# Mutating an antibody Fv against a Brevibacillus SCP2 domain protein

The surface covered by this antibody combines a helix face, exposed β-strands and a loop in which a proline sits beside acidic residues. It belongs to the target, an SCP2 domain-containing protein from Brevibacillus. All structures and outcomes here are computed predictions, untested by experiment.

Target sequence: MTVQETMAALADKINANPAGLEGLRAVFHFQLKDSGLFQITFSENAVSVVEGGPDEAACILEMSDSNFIKLVRGELNPTMAFMMGKLKVKGDLGLSLKLQSILQKYQ

Starting antibody: VH: EVQLVQSGAELKKPGESLKISCKASGYRSTNYYIVWVRQMPGEGLEWMGSIYPGNSDTRYSLSFEGRVTFSVDKSTTTAYLQWSSLKVSDSAIYYCARNARVIYARGYKNPWGQGTLVTVSS VL: DIVMTQSPSSLSASVGDRVTITCRASQSVGSYLNWYQQKPGKAPKVLIYAASRLQSGIPSRFSGSGSGSHFTLTISSLQPEDFATYYCQENGSKSRWTFGQGTKVEIK

The two are predicted to dock like this:
């Protein structure tokens, strides 16, 4: 699956059953090595995904395309990836931990 | 909420120059394209080209390359469409729009400006 | 540049009819295709984005399908307010927004 297909599938799962968001309101930017910048927005018990970064992000995650796909599938240990420099986090670290928790619920 | 506000209607003569504006409000991001669209009276929508405010990367459609110039002012979040010498055939409504490609969203979030009517007549 | 071809260019239909409009791209655009409705004197309004996703506030009688280079807009039961011109628009490249020539829908 492509990055775009992976994001769309994740958004489908979340929006079909948004209780796992626990009221999260945040804007994330994903800077992916080959596919570029994506924005994921959590608001009003929903998620949206766009290419680009039209809004300011509280948390920016940088990783390869393949590591993003593995992260969403539960095939990447986020702590290990962060320690090895495969995942970089800028901005609110607490939000990155919340995102990890949310992704686990939808794997 | 993001809005795109375009400058007011223009009445011009052939050969005159013109610069119209499209101002974004409610945000400071430059990570999206601004798109220009022409609609001649009674005709369809025509993509004129796009500009990326972050680095001024510009793409013109083949029909408009060399006929218009796009520019941006990042400090005011304003995009500009400019002609050096207007023709009667430039009479049209000109729209700006924001393009962040939507993969998944409830509520489409790519706003359009209200349009600028340009009338060129002798 | 890319060519977007809509079919038909115009049609007449009665209230309650099923209306189908097609859009073909000269190159694959994946699922990056939008459908717009435009009424005289008004800015275009998005109906469908990402080929098949219904915009919020748009009646469920509108639907979209297709991917790659062949796309369809369907109005399952035409209503009087659906008099308009319909456009497909591709965004297969981040910087490119090519429109089809439009389809004018008129009521008999």
């Amino acid at each position: 699956m492509t990055v775009q297909e992976t994001m769309a599938a994740l958004a489908d799962k979340i929006n079909a059953n948004p209780a796992g968001l626990e009221g999260l309101r945040a804007v994330f930017h994903f800077q992916l090595k080959d596919s570029g910048l994506f924005q994921i927005t959590f608001s009003e018990n929903a998620v949206s995904v766009v290419e680009g970064g039209p809004d300011e992000a509280a948390c920016i995650l940088e990783m390869s395309d393949s590591n993003f796909i593995k992260l969403v599938r539960g095939e990447l240990n986020p702590t290990m990836a962060f320690m090895m420099g495969k995942l970089k986090v800028k901005g609110d670290l607490g939000l990155s931990l919340k995102l990890q928790s949310i992704l686990q619920k939808y794997q | 909420e993001v809005q795109l506000v375009q400058s007011g209607a223009e009445l011009k003569k052939p050969g005159e120059s013109l610069k119209i504006s499209c101002k974004a409000s409610g945000y400071r991001s430059t990570n999206y394209y601004i798109v220009w669209v022409r609609q001649m009276p009674g005709e369809g929508l025509e993509w004129m080209g796009s500009i990326y405010p972050g680095n001024s990367d510009t793409r013109y459609s083949l029909s408009f390359e060399g006929r218009v110039t796009f520019s941006v002012d990042k400090s005011t979040t304003t995009a500009y469409l400019q002609w050096s010498s207007l023709k009667v055939s430039d009479s049209a409504i000109y729209y700006c729009a924001r393009n962040a490609r939507v993969i998944y969203a409830r509520g489409y979030k790519n706003p359009w400006g209200q349009g600028t009517l340009v009338t060129v007549s002798s | 540049d890319i060519v977007m071809t809509q079919s038909p260019s115009s049609l007449s239909a009665s209230v309650g009819d099923r209306v189908t409009i097609t859009c073909r791209a000269s190159q694959s655009v994946g699922s990056y295709l939008n459908w717009y409705q435009q009424k005289p004197g008004k800015a275009p309004k998005v109906l469908i984005y990402a080929a098949s996703r219904l915009q919020s506030g748009i009646p469920s009688r509108f639907s979209g399908s297709g991917s790659g280079s062949h796309f369809t807009l369907t109005i399952s039961s035409l209503q009087p307010e659906d008099f308009a011109t319909y456009y497909c628009q591709e965004n297969g490249s981040k910087s490119r927004w090519t429109f089809g020539q439009g389809t004018k829908v008129e009521i008999k």

Antibody residues carry H: or L: for the heavy or light chain and are numbered sequentially along each; unprefixed residues belong to the target. Each trial was built on and compared with the current lead, the best design so far. Only beneficial trials were carried forward.

## Trial 1: H:R98M

Methionine replaced H:Arg98, a CDR-H3 residue resting against Pro54 in the target's loop. The modelled interaction got much weaker. No reliable pose emerged, but arginine's charge may have suited the acidic residues beside the proline.

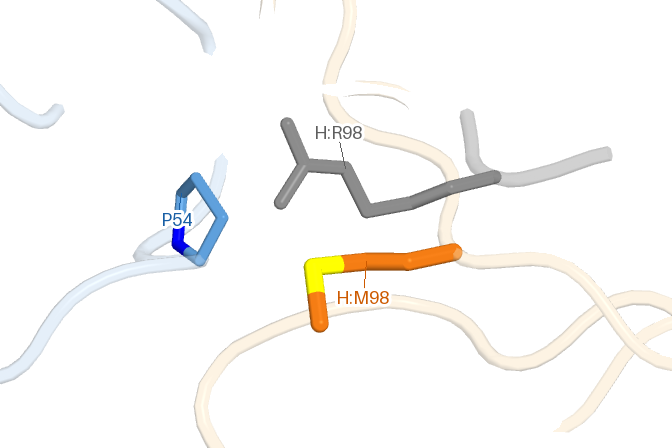
H:R98M near Pro54, with the old side chain gray, the new one orange and target residues blue. Each close-up shows one of several predicted models, with close polar atoms joined by dashes; the text goes by what most predictions agree on, which may be fewer bonds.

## Trial 2: H:A100G/L:K94P

H:Ala100 packed against Val50 and Pro54, while L:Lys94 in CDR-L3 grazed Ser35 and Glu51. Changing them to glycine and proline was predicted to be strongly deleterious. The complex could not be placed confidently, and either mutation might have disturbed its loop's shape.

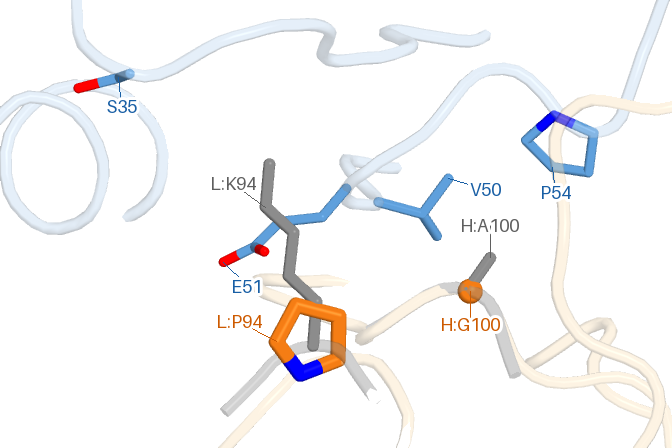
H:A100G/L:K94P with target Ser35, Val50, Glu51 and Pro54.

## Trial 3: H:R101L

H:Arg101 held Glu51 through packing, a backbone hydrogen bond and a salt bridge. With leucine there, the modelled interaction weakened. The pose was uncertain, although losing the charge pair is a plausible cause.

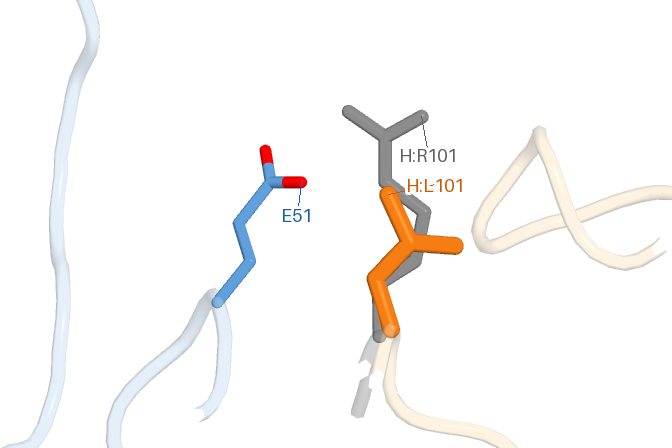
H:R101L beside target Glu51.

## Trial 4: H:Y104V

H:Tyr104 in CDR-H3 lay against Ala11, Asp12 and Asn15 on the helix, hydrogen-bonding to Asp12 and, backbone to backbone, to Val49. Valine was predicted to be beneficial and entered the current lead. It kept the backbone bond and packed on Ala8 and Ala11, suggesting that a compact nonpolar side chain suited these alanines.

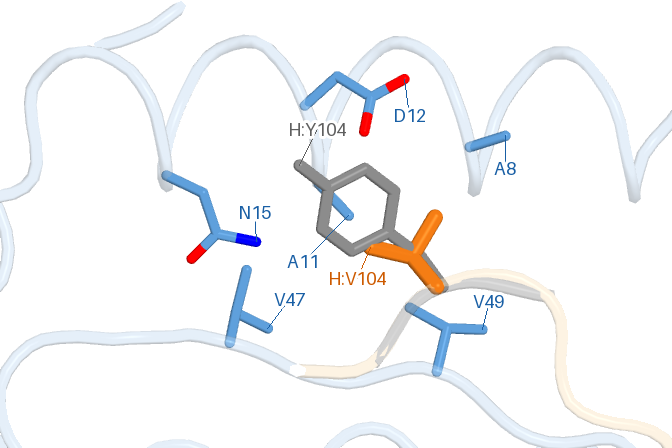
H:Y104V among target Ala8, Ala11, Asp12, Asn15 and Val49.

## Trial 5: H:V104E/L:G92P

Glutamate replaced H:Val104 beside those alanines, and proline replaced L:Gly92, which had no lasting target contact. The modelled interaction became far weaker, leaving no dependable pose. A carboxylate near Asp12 could be repelled, but the proline could also have distorted CDR-L3.

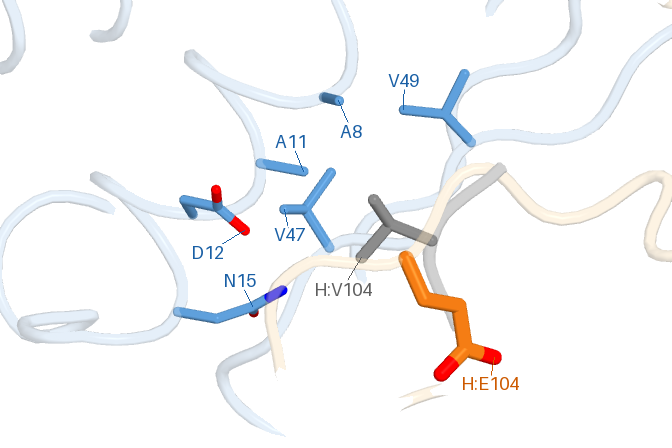
H:V104E with target Ala8, Ala11, Asp12 and Val49.

## Trial 6: H:Y32N/L:Y32G

H:Tyr32 in CDR-H1 leaned on Pro54, and L:Tyr32 in CDR-L1 hydrogen-bonded to Glu51. Shrinking them to asparagine and glycine was predicted to be highly deleterious. H:Asn32 still reached Pro54, but Glu51 lost both the hydrogen bond and its packing with H:Ile103. Those losses may have outweighed a new bond from H:Arg106 to the Asn15 backbone.

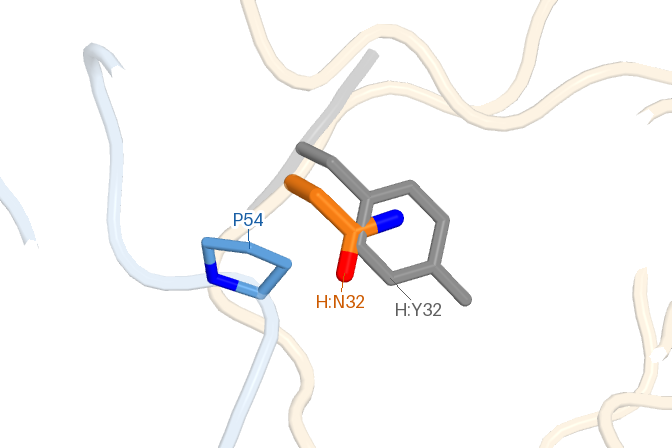
H:Y32N against target Pro54.

## Trial 7: H:A105N

H:Ala105 only brushed Ser48, on a strand. Asparagine was predicted to be neutral and was not kept. It touched Ser48 just as lightly, suggesting a peripheral position, although the neighbouring H:Arg106 gained a backbone hydrogen bond to that serine.

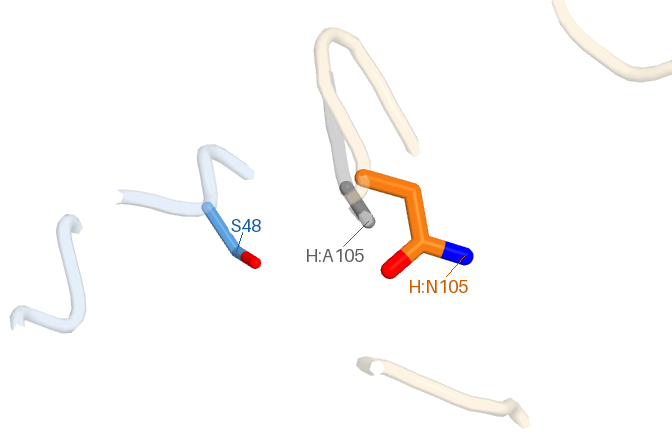
H:A105N beside target Ser48.

## Trial 8: H:S29D/H:R101K

Aspartate replaced H:Ser29, which bonded to the Gly53 backbone and touched Pro54, while lysine replaced H:Arg101, the partner of Glu51. The modelled interaction weakened sharply, and no pose could be trusted. The acidic loop may have repelled aspartate, or lysine may have failed to reproduce arginine's geometry.

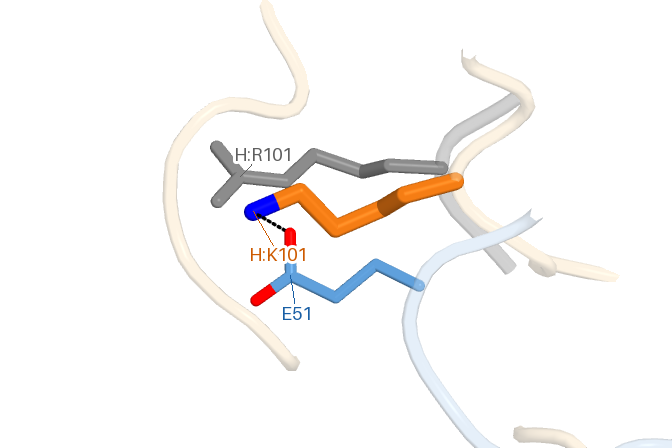
H:R101K next to target Glu51.

## Trial 9: H:A100I

In the current lead, H:Ala100 packed only on Pro54. Isoleucine made the modelled interaction stronger and was retained. It spanned Val50 and Pro54, probably filling the nonpolar space between them. Elsewhere, H:Tyr108 settled on Ser48 and L:Tyr32 on Glu51, while CDR-H1 gave up some packing.

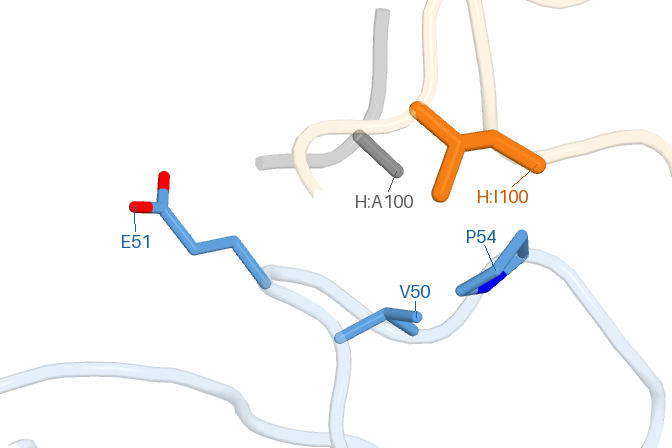
H:A100I with target Val50, Glu51 and Pro54.

## Trial 10: H:R28K/L:R53N

H:Arg28 in CDR-H1 packed and paired backbones with Glu56, and L:Arg53 in CDR-L2 formed a salt bridge with Asp12. Substituting lysine and asparagine was predicted to be strongly deleterious. H:Lys28 scarcely reached Glu56, and L:Asn53 made no stable contact. H:Tyr32 also left Pro54, and H:Arg98 lost a salt bridge it had by then formed with Asp55, so a looser hold on the loop may have been responsible.

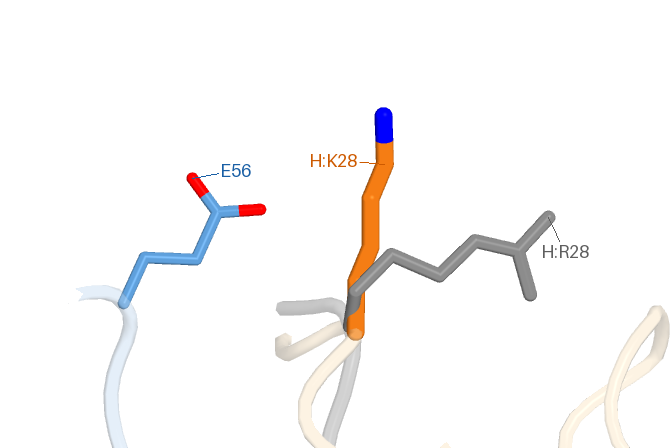
H:R28K near target Glu56, with the old binder superimposed on the new pose.

## Trial 11: H:R106K

H:Arg106 rested on Asn15 of the helix. Lysine weakened the modelled interaction. It made no persistent contact, and the H:Arg98 bridge to Asp55 and H:Tyr108 packing on Ser48 disappeared. Positive charge alone was apparently insufficient; arginine's reach and flat guanidinium group may have mattered.

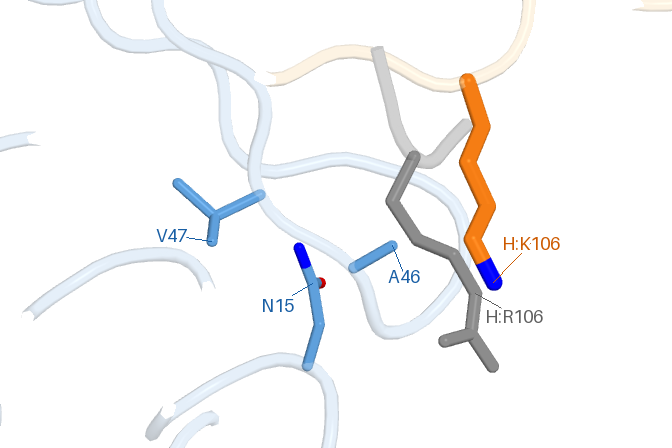
H:R106K with target Asn15, Ala46 and Val47.

## Trial 12: H:V104F

H:Val104 now sat against Ala8, Ala11 and Val49. With phenylalanine, the modelled interaction got much weaker. The backbone bond survived, but the ring lay on Ala11, Asp12 and Asn15, and H:Arg98 lost its salt bridge. A ring unable to hydrogen-bond probably suited those polar neighbours poorly.

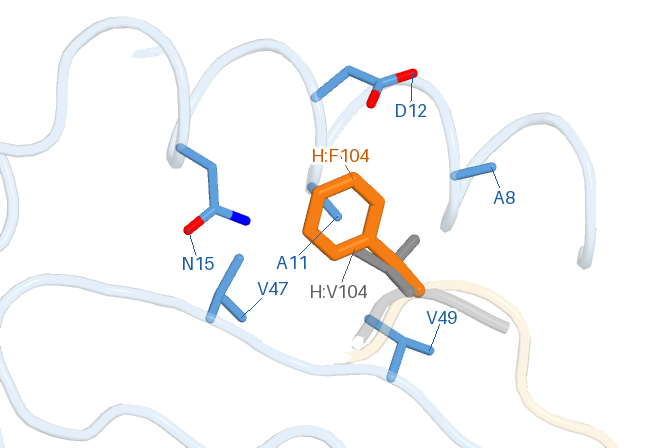
H:V104F among target Ala8, Ala11, Asp12, Asn15 and Val49.

## Trial 13: H:R98S

Serine replaced H:Arg98, the salt-bridge partner of Asp55. The mutation was predicted to be severely deleterious. Serine made no lasting contact, and H:Arg106 and H:Tyr108 lost packing too. Together with the methionine result, this suggested a need for both length and charge.

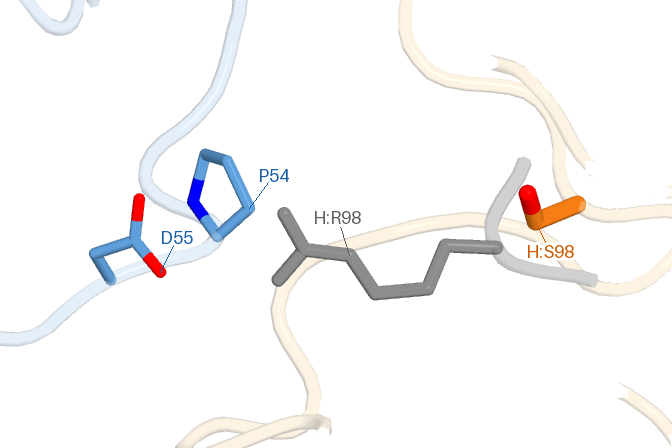
H:R98S near target Pro54 and Asp55.

## Trial 14: H:V104W

Tryptophan took the place of H:Val104, which contacted Ala8, Ala11 and Val49. The modelled interaction got weaker. The indole packed on Ala11 and Asn15 and hydrogen-bonded to Asp12, while H:Tyr32 and H:Arg98 lost their loop contacts. That hydrogen bond may explain why tryptophan, like tyrosine, trailed valine by less than phenylalanine did.

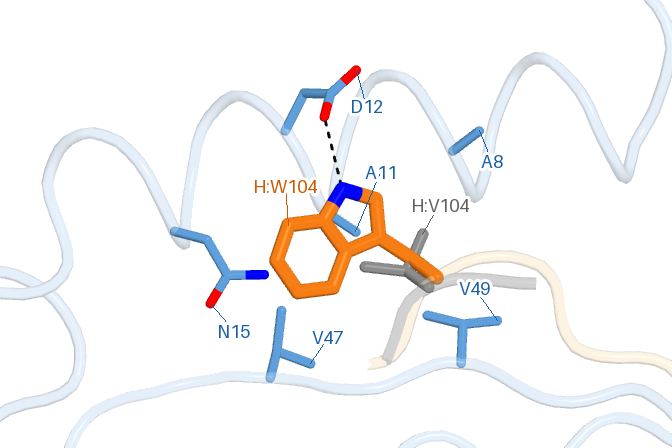
H:V104W among target Ala8, Ala11, Asp12, Asn15 and Val49.

## Trial 15: H:Y27L/H:I100L

H:Tyr27 lay against Asp55, and H:Ile100 against Val50 and Pro54. Leucine at both positions was predicted to be deleterious. H:Leu100 kept both partners, but H:Leu27 merely skimmed Pro54, and H:Tyr32, H:Arg98 and H:Arg106 lost contacts. Either mutation could have shifted the heavy-chain loops.

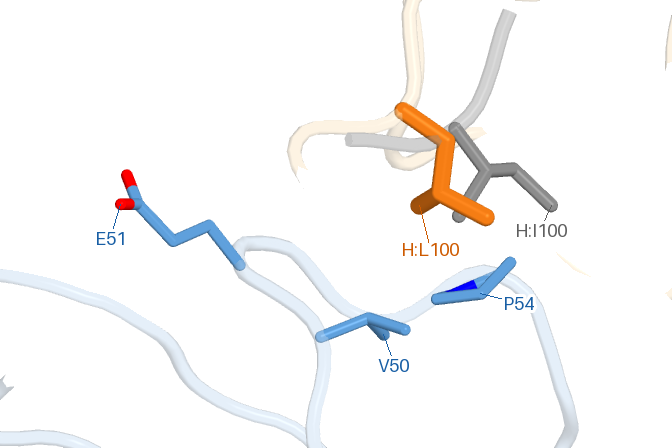
H:I100L with target Val50, Glu51 and Pro54.

## Trial 16: H:R28V/L:R53Q

H:Arg28, lying along Glu56, became valine, and L:Arg53, paired with Asp12, became glutamine. The modelled interaction got stronger, and both mutations joined the current lead.

H:Val28 touched the loop only lightly, and L:Gln53 had no steady partner. However, H:Tyr27 now paired backbones with Glu56 and H:Ser29 with Pro54, while H:Arg98 bonded to the Pro54 backbone. H:Asn31 lost its bond to Gly53. The benefit probably came from this rearrangement of neighbours, though neither mutation was tested alone.

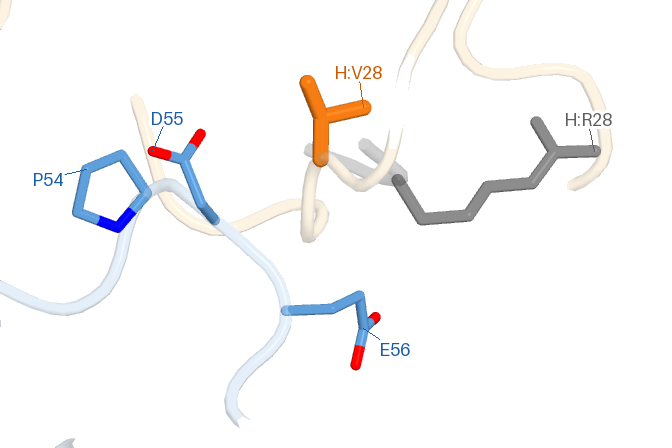
H:R28V beside target Pro54, Asp55 and Glu56.

## Trial 17: H:S29H/H:R106F

H:Ser29 bonded to the backbone at Gly53 and Pro54 and packed on Asp55, while H:Arg106 touched Asn15. Histidine and phenylalanine in their places were predicted to be strongly deleterious. Without a reliable pose the cause remained unclear, though histidine may have crowded the target's loop.

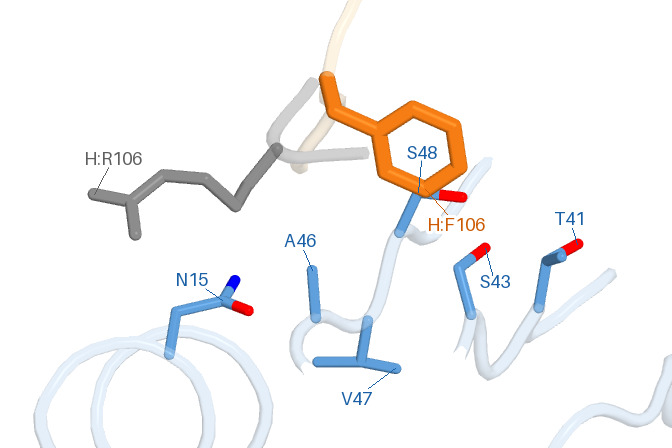
H:R106F with target Asn15, Ala46, Val47 and Ser48.

## The final design: H:R28V/H:A100I/H:Y104V/L:R53Q

The best design combined the mutations from trials 4, 9 and 16. Its modelled interaction was far stronger than the starting antibody's, and its interface was predicted with confidence.

Final antibody: VH: EVQLVQSGAELKKPGESLKISCKASGYVSTNYYIVWVRQMPGEGLEWMGSIYPGNSDTRYSLSFEGRVTFSVDKSTTTAYLQWSSLKVSDSAIYYCARNIRVIVARGYKNPWGQGTLVTVSS VL: DIVMTQSPSSLSASVGDRVTITCRASQSVGSYLNWYQQKPGKAPKVLIYAASQLQSGIPSRFSGSGSGSHFTLTISSLQPEDFATYYCQENGSKSRWTFGQGTKVEIK

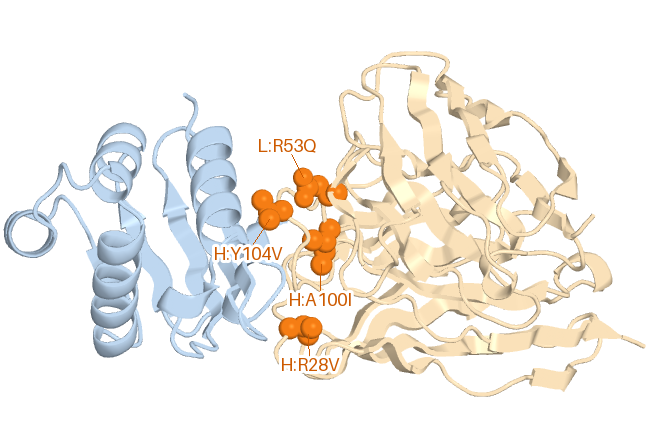
The final complex, with the target pale blue, the binder pale orange and side chains differing from the start as orange spheres.

## What this target wants from a binder

The predictions favored a CDR-H3 running along the target's strand, with backbone bonds from H:Arg101 to Glu51 and from H:Ile103 and H:Val104 to Val49. Branched nonpolar side chains supplied the packing: H:Ile100 on Val50 and Pro54, H:Val102 on Val50, H:Ile103 on Phe38 and Val49, and H:Val104 on the helix alanines.

Around this core, they favored arginine at H:98 and H:101, facing Asp55 and Glu51, and at H:106, against Asn15. The small, polar H:Ser29 bonded to the loop backbone, while H:Tyr32 covered Pro54 and L:Tyr32 bonded to Glu51, although these three were mutated only in double trials. The salt bridge to Asp12 was dispensable in at least one combination.

The predictions argued against aromatic rings at H:104 and against replacing those three arginines, even with lysine at H:106. Less certainly, because the mutations came in pairs, they also disfavored new carboxylates near the target's acidic residues and new glycines or prolines in the binding loops.